A binder for this HEPN domain protein from Clostridia had to match a largely helical surface on which nonpolar and aromatic side chains lay among many charged ones. The chemical problem was to cover the greasy patches without stripping water from neighboring polar groups and leaving them unpaired.

The target sequence was: MTEKEKSLAVYRFMEAKETLVSSRLCFDNKLYKDSINRSYYVVFYAIKSILALDSVDFKRHKVAVGYFNQHYVATEIFPKELGKKVGRLKRKREVSDYDDFYVATLDEAHEQINTAEYVLSQVEMYLSGKGVID

The starting binder, a nanobody (VHH), was: EVQLVESGGGLVQPGGSLRLSCAASGFTFSTYLMSWVRQAPGKGLEWIGEIGPLGFTLYNPSLKSLVTISRDNSKNTLYLQMNSLRAEDTATYYCTATDPGTSSGSREFQYWGQGTTVTVSS

A model of the two together, with the target as the first chain:
């Protein structure tokens, strides 16, 4: 693991943390659709911080999430429940973005903030155990 | 055995402040989502807010200007600071704990304390 890979992983992890702040601010202002979208990007940036350690960078979200699931969830490096929550959030974000009549609720946005923080906490523990952070 | 014990309730005058504590044991405190929920006499449960494993707080939008939630992982203790208290804040206040990995939704409160009663009255 090179210094460049570590630096990129740290940068992406910090982006994830900042995005979680943004998601909570959207929730506080009852912008639930925006909150859900930002919660998805928390998870996406957290995944990309892990992928930086493998020196891979996928432009397409589906490919990045698929690689993470195959190499990190299917292998039980992360719990299976984490993978299920990531999948659920990705579907919620897709419905939110592409359904003209979608109405996001407080409860849906709340659930996805909890998912985002959970995933980020699991990624933090992994990165700390690898000596990437702390 | 999971245990959650609230303390710090009592009688307080309108406009006053109060800090509640919740001592936790029997689980890995730092990895759990910790929440405060209250129930006024004759009313349903009302979610106050939460603090997650990374220390991020989220509040019921109707209450966020009045409350502050914090945690001290070294003491396995959850806190609720309440300010500018009103008669309508009279309630039993519950500490809850939930494993965010196994939770099926935001309203799943897996473990509960016995509650501490706050009375706001002149």
């Amino acid at each position: 693991m090179t210094e460049k890979e570590k630096s990129l992983a740290v940068y992406r992890f910090m982006e994830a943390k900042e995005t979680l702040v943004s998601s909570r601010l959207c929730f506080d202002n009852k912008l639930y659709k925006d909150s859900i979208n930002r919660s998805y990007y928390v998870v996406f940036y957290a995944i990309k911080s892990i992928l930086a350690l493998d020196s891979v960078d996928f432009k397409r979200h589906k490919v990045a999430v698929g690689y993470f699931n195959q190499h990190y969830v299917a292998t039980e490096i992360f719990p299976k429940e984490l993978g299920k929550k990531v999948g659920r959030l990705k579907r919620k974000r897709e419905v939110s973005d592409y359904d003209d009549f979608y109405v996001a609720t407080l409860d849906e946005a709340h659930e996805q903030i909890n998912t985002a923080e959970y995933v980020l906490s699991q990624v933090e523990m992994y990165l700390s155990g690898k000596g990437v952070i702390d | 055995e999971v245990q959650l014990v609230e303390s710090g309730g009592g009688l307080v005058q309108p406009g006053g402040s109060l800090r509640l504590s919740c001592a936790a044991s029997g689980f890995t405190f730092s990895t759990y989502l910790m929440s405060w929920v209250r129930q006024a006499p004759g009313k349903g449960l009302e979610w106050i807010g939460e603090i997650g494993p990374l220390g991020f707080t989220l509040y019921n939008p109707s209450l966020k200007s009045l409350v502050t939630i914090s945690r001290d992982n070294s003491k396995n203790t959850l806190y609720l600071q309440m300010n500018s208290l009103r008669a309508e804040d009279t309630a039993t206040y519950y500490c809850t704990a939930t494993d965010p990995g196994t939770s099926s939704g935001s309203r799943e409160f897996q473990y509960w304390g016995q509650g501490t009663t706050v009375t706001v009255s002149s």

All structures and effects described here came from computation, not from experiments. Residues are numbered sequentially along each chain, without an antibody numbering scheme. Each variant was made from, and compared with, the best design so far, called the parent. All edits were in the binder, whose variable loops are called CDRs.

The first variant carried G101A in CDR3, where the glycine had only grazed the target's Glu81, Lys85 and Tyr118. The result was a predicted loss. Ala101 rested against Tyr118, but that contact evidently did not pay for the change, perhaps because alanine allows a loop fewer shapes than glycine does.

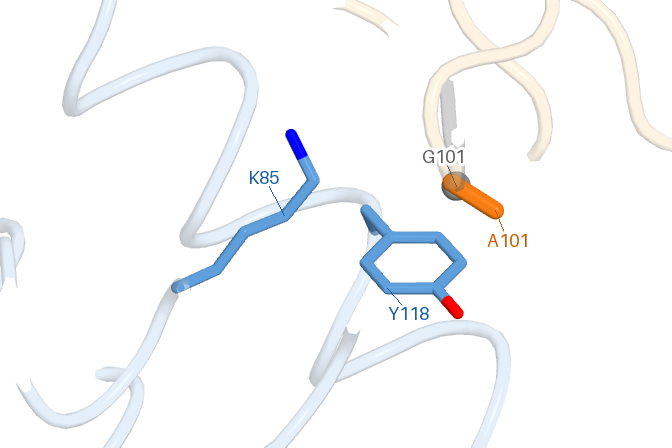
G101A is shown near Lys85 and Tyr118, with the old side chain in gray, the new one in orange and target residues in blue. In every panel, a dashed line is a polar contact in that particular model; only those that persist from model to model count as bonds in the text.

T31N changed a CDR1 threonine that had no lasting contact with the target. The calculation disfavored it. Asn31 also stayed off the target, while the binder's Pro53 lost its contact with the target's Ser121, which suggested an indirect effect on CDR2.

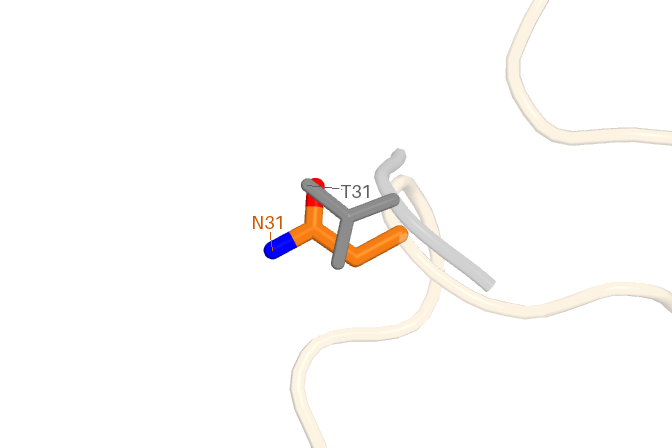
T31N is shown, with no target residue near enough to draw.

In CDR2, E50Y replaced a glutamate that lay against the target's His110 and hydrogen-bonded to it. A large predicted loss followed, and the binder could no longer be placed reliably on the target. The bulky ring probably could not reproduce the carboxylate's polar fit to the histidine.

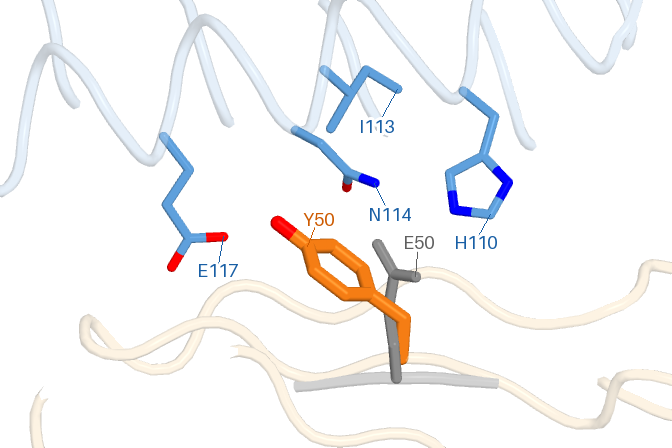
E50Y is laid onto the parent's pose beside the target's His110, Ile113, Asn114 and Glu117.

The next variant combined G55D, G101A and S103A. Gly55 in CDR2 had brushed the target's Glu117, Gly101 had skimmed Glu81, Lys85 and Tyr118, and the backbone of Ser103 in CDR3 had hydrogen-bonded to Lys85. The combination was favored by the calculation and became the parent.

Asp55 still only brushed Glu117, Ala101 settled against Tyr118, and Ala103 kept the backbone bond, which needed no serine hydroxyl. Since G101A alone had been disfavored, its companions apparently either outweighed its cost or changed its effect. No single edit could be given the credit.

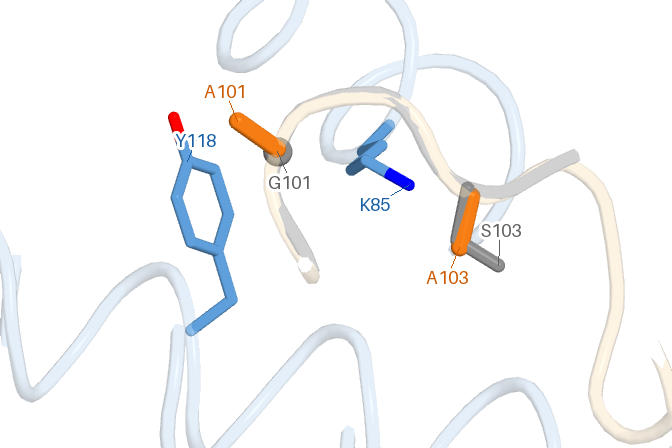
G101A and S103A are shown with the target's Lys85 and Tyr118.

F56D altered a CDR2 phenylalanine that lay across the target's Leu20, Val21, Arg24 and Glu117 and, in this parent, bonded to Glu117 through its backbone. This variant was strongly disfavored, and no dependable model of its complex emerged. Aspartate might seem a partner for Arg24, but it likely left the nonpolar patch uncovered while bringing negative charge close to Glu117.

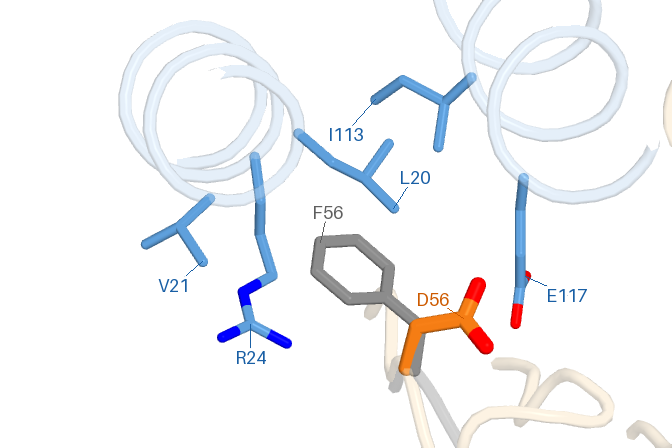
F56D is laid onto the parent's pose among the target's Leu20, Val21, Arg24, Ile113 and Glu117.

L54Y, A103K and S106D came together. Leu54 in CDR2 had contacted the target's Glu117, Leu120 and Ser121, with a backbone hydrogen bond to Glu117. In CDR3, Ala103 had held its backbone bond to Lys85, while Ser106 had sat against His110 and Glu111 and bonded to the backbone of Asp107. The predicted loss was large, and the binding arrangement became uncertain. Crowding by the tyrosine or repulsion between the new aspartate and the target's acids was plausible, but the edits could not be separated.

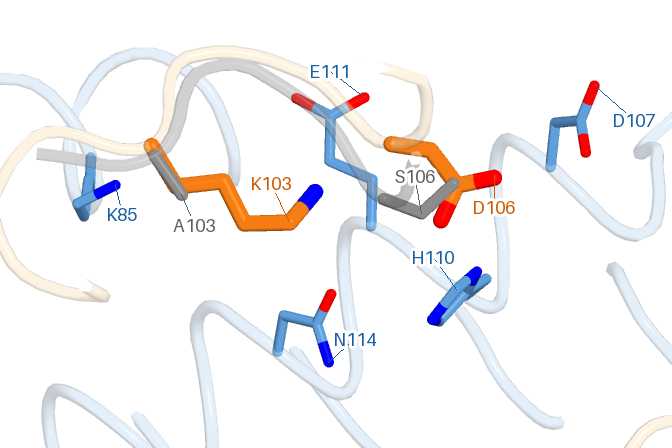
S106D and A103K are shown with the target's Lys85, Asp107, His110, Glu111 and Asn114.

D55S exchanged the aspartate at the fringe of the target's Glu117 for a small neutral residue. The prediction was essentially unchanged, and the parent was kept. Ser55 made the same glancing contact, and the binder's Phe56 added one with the target's Ile113. A negative charge therefore seemed unnecessary at position 55.

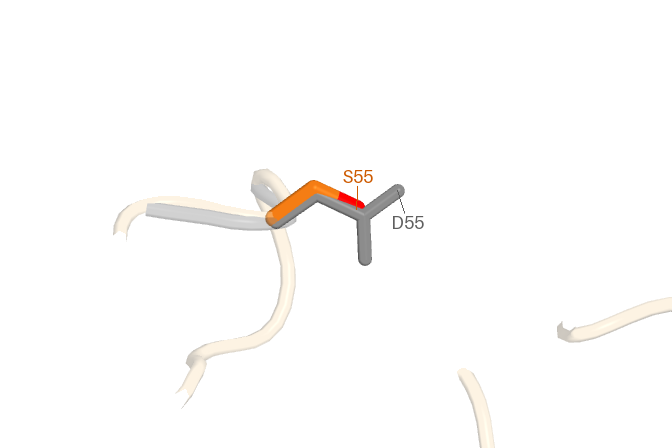
D55S is shown, with no target residue within drawing distance.

D55R put a long, positive side chain in place of the same aspartate beside the target's Glu117. It produced a predicted loss, although the backbone of Arg55 formed a hydrogen bond to Glu117. No salt bridge appeared, so placing opposite charges near each other had not been enough to pair them. The contacts did not explain the loss.

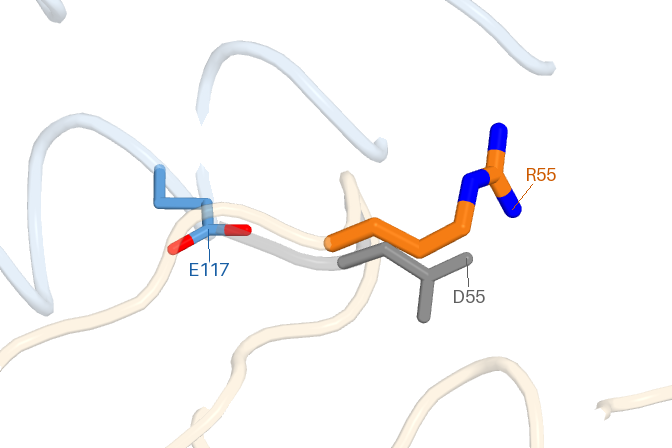
D55R is shown beside the target's Glu117.

G105A added a methyl group to a CDR3 glycine that had lightly touched the target's Glu111. The calculation was indifferent, so the glycine stayed. Ala105 made no persistent contact, suggesting that the original touch had contributed little.

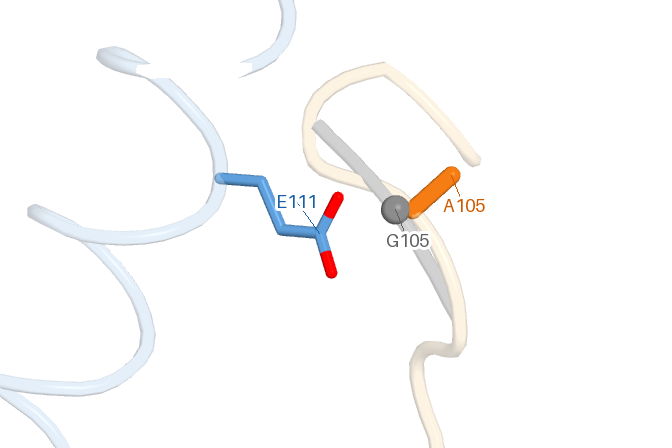
G105A is shown near the target's Glu111.

L54V shortened the leucine that rested on the target's Glu117, Leu120 and Ser121. The calculation strongly disfavored the edit and gave no trustworthy placement of the binder. Valine is also nonpolar, but it branches closer to the backbone and reaches less far. This position probably depended on leucine's shape as well as its greasiness.

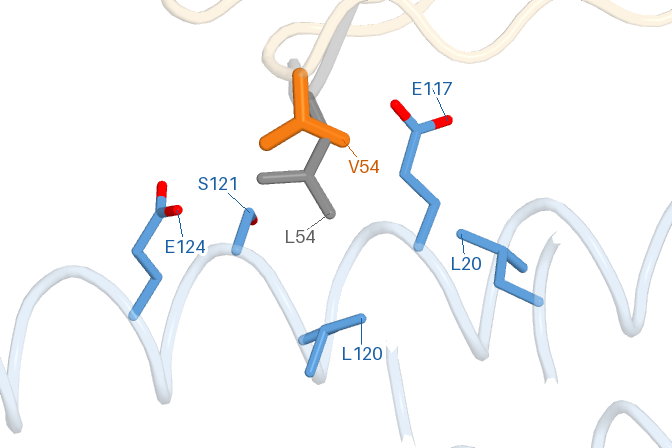
L54V is laid onto the parent's pose near the target's Glu117, Leu120 and Ser121.

Another variant joined F56Y, Y59R and P100I. Phe56 had covered the target patch around Leu20 and Val21, Tyr59 in CDR2 had grazed Phe27, and Pro100 in CDR3 had leaned on Tyr118 with its backbone bonded to Lys85. Together the edits gave a predicted loss.

Tyr56 still lay on Leu20, Arg24 and Glu117, but lacked the Val21 contact and the backbone bond to Glu117. Arg59 only skimmed Phe27 and Asp28, while Ile100 kept the proline's contacts and added Asn114. Elsewhere, the binder's Pro61 came away from the target's Leu106. A poorer fit around positions 56 and 61 may have outweighed the added contact, though no edit was isolated.

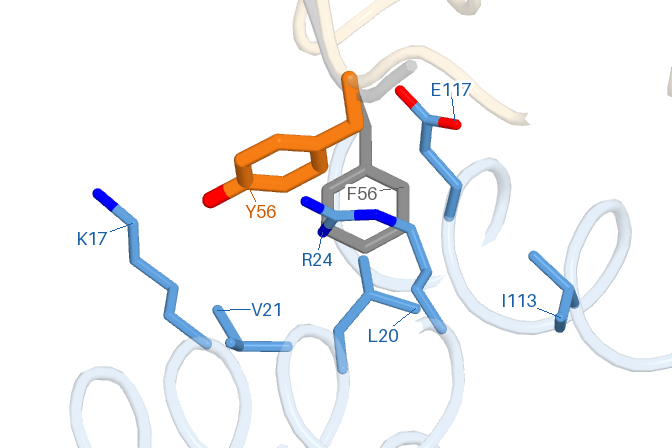
F56Y is shown with the target's Leu20, Val21, Arg24 and Glu117.

S106Q lengthened the serine that bonded to the target's Asp107 backbone and nestled against His110 and Glu111. It was disfavored by the calculation. Gln106 lay against Asp107 but gave up the hydrogen bond and the other contacts. A short side chain seemed better able to hold a polar group at the distance this spot required.

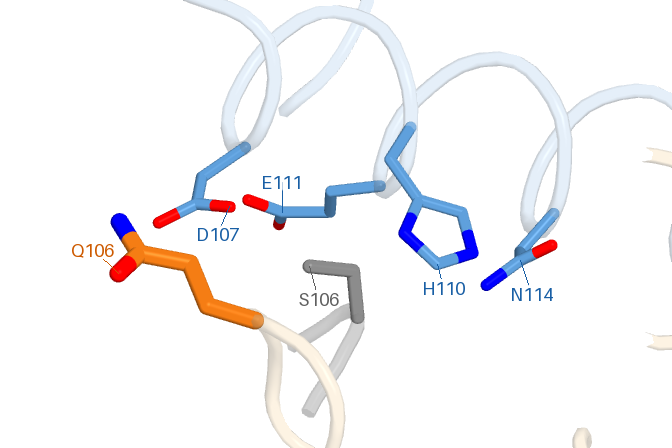
S106Q is shown with the target's Asp107, His110, Glu111 and Asn114.

E50N, L58S and S106H all changed residues bordering the target's His110. Glu50 had hydrogen-bonded to it, Leu58 in CDR2 had also touched Arg24, Phe27 and Ile113, and Ser106 had also engaged Asp107 and Glu111. The outcome was a large predicted loss, with no well-defined complex. Removing a charge, shrinking a nonpolar side chain and enlarging a small one could each have disturbed the fit around the histidine.

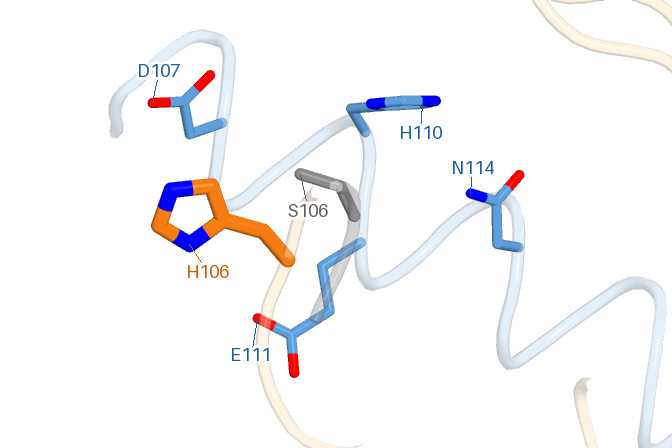
S106H is shown near the target's Asp107, His110, Glu111 and Asn114.

E108D trimmed a methylene group from a CDR3 glutamate that had no stable contact with the target. This brought a predicted gain, and the edit was carried forward. Asp108 had no stable contact either, so the interface offered no explanation. An effect on the loop's own conformation was one possibility.

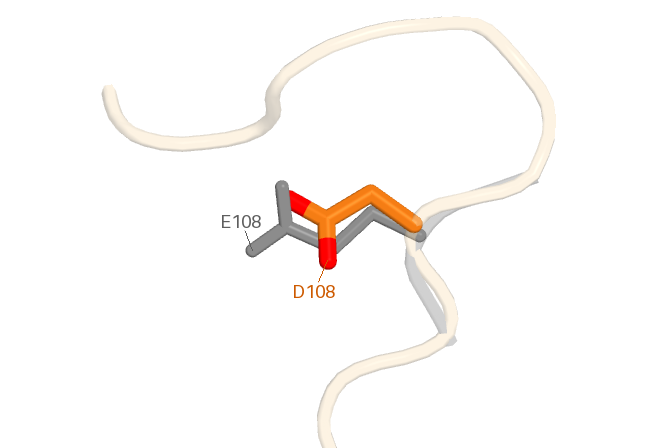
E108D is shown, with no target residue close enough to include.

A103Q replaced the alanine that had engaged the target only through its backbone bond to Lys85. The calculation favored this variant, which became the parent. Gln103 preserved that bond, while its side chain lay against the target's Asn114 and hydrogen-bonded to it. Amides can both donate and accept hydrogen bonds, and glutamine's length likely let it reach a new partner without pulling the backbone away from the old one.

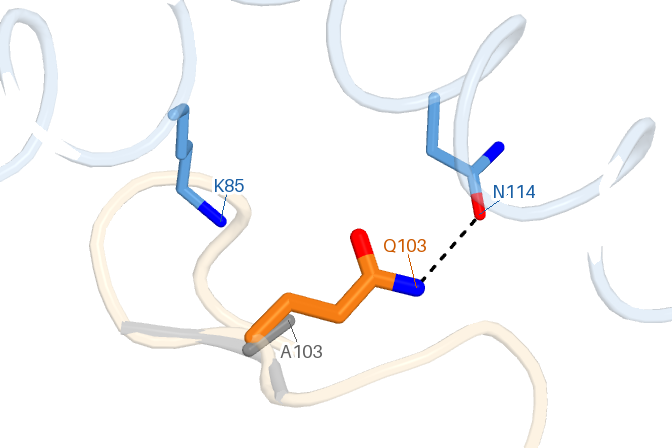
A103Q is shown with the target's Lys85 and Asn114.

E50R, L54P and S106A were then made together. In this parent, Glu50 hydrogen-bonded to the target's Asn114 as well as His110, Leu54 still met Glu117, Leu120 and Ser121, and Ser106 still bonded to the Asp107 backbone. The set was heavily disfavored, leaving the binder's position unresolved. Any of the edits could have contributed: arginine reversed a charge, proline removed a backbone NH, and alanine removed a bonding hydroxyl.

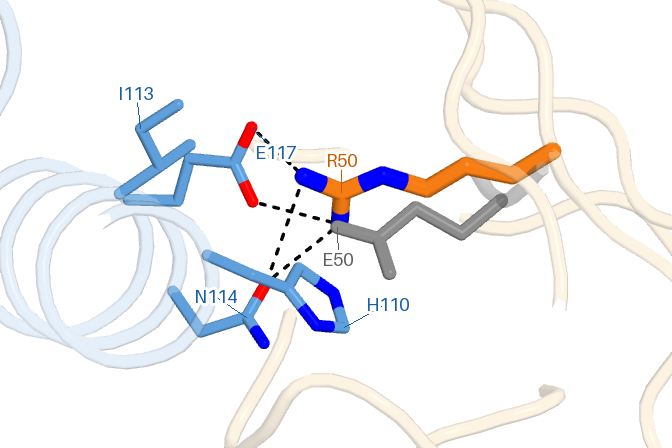
E50R is shown with the target's His110, Ile113, Asn114 and Glu117.

E50H, L54Y and L58A were combined within CDR2. They replaced the glutamate bonded to the target's His110 and Asn114, the leucine beside Leu120, and the leucine set among Arg24, Phe27, His110 and Ile113. A large predicted loss resulted, without a reliable structure to inspect. Every variant that altered Glu50 or Leu54 had fared similarly, so the separate importance of Leu58 remained unknown.

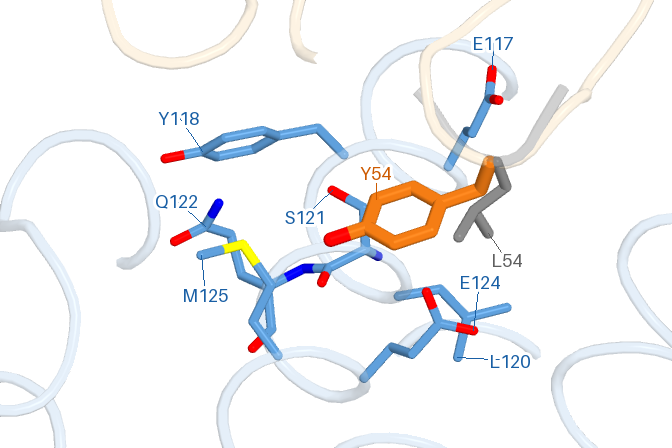
L54Y is laid onto the parent's pose beside the target's Glu117, Leu120, Ser121 and Glu124.

F56V put a smaller nonpolar residue in place of the ring spanning the target's Leu20, Val21, Arg24 and Glu117. It was strongly disfavored by the calculation, which settled on no convincing complex. Taken with the aspartate and tyrosine variants, this suggested that the patch needed the broad face of an aromatic ring and that nonpolar character alone was insufficient.

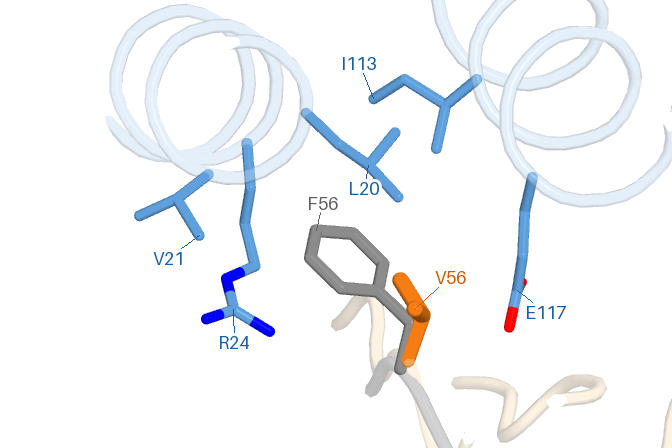
F56V is laid onto the parent's pose near the target's Leu20, Val21, Arg24, Ile113 and Glu117.

The best design overall was the one produced by A103Q. Relative to the start it carried G55D, G101A, S103Q and E108D, which together gave a large predicted gain and a confidently modelled interface.

Its sequence was: EVQLVESGGGLVQPGGSLRLSCAASGFTFSTYLMSWVRQAPGKGLEWIGEIGPLDFTLYNPSLKSLVTISRDNSKNTLYLQMNSLRAEDTATYYCTATDPATQSGSRDFQYWGQGTTVTVSS

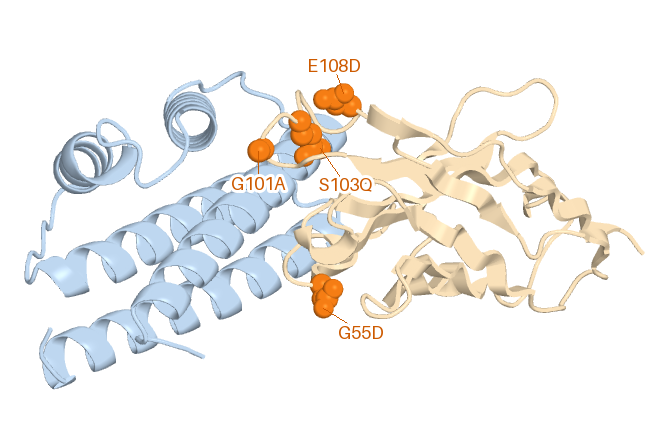
The final complex is shown with the target in pale blue, the binder in pale orange and the side chains that differ from the start as orange spheres.

Against this target, the predictions favored a binder that kept its CDR2 core. That meant the Glu50 carboxylate bonded to the target's His110 and Asn114, the full reach of Leu54 toward Leu120 and Ser121, and the Phe56 ring over Leu20 and Val21. The binder's Leu58 supplied nonpolar contact with the target's Phe27 and Ile113, although it was never edited alone. Around this core, binder residues that were never varied added support in the model: Trp47 and Pro61 met the target's Phe27, while Lys64 and Arg107 formed salt bridges with its Asp28 and Asp107, respectively.

In CDR3, the predictions favored a small hydroxyl side chain at 106, a glutamine at 103 to reach the target's Asn114, and, for unclear reasons, aspartate at 108. The backbones at 100 and 103 held the target's Lys85. Back in CDR2, position 55 accepted aspartate or serine better than arginine. The changes to avoid were replacing Glu50 with a bulky residue, reshaping Leu54, removing the ring at 56 and enlarging Ser106, since even a swap as mild as leucine to valine could undo the predicted fit.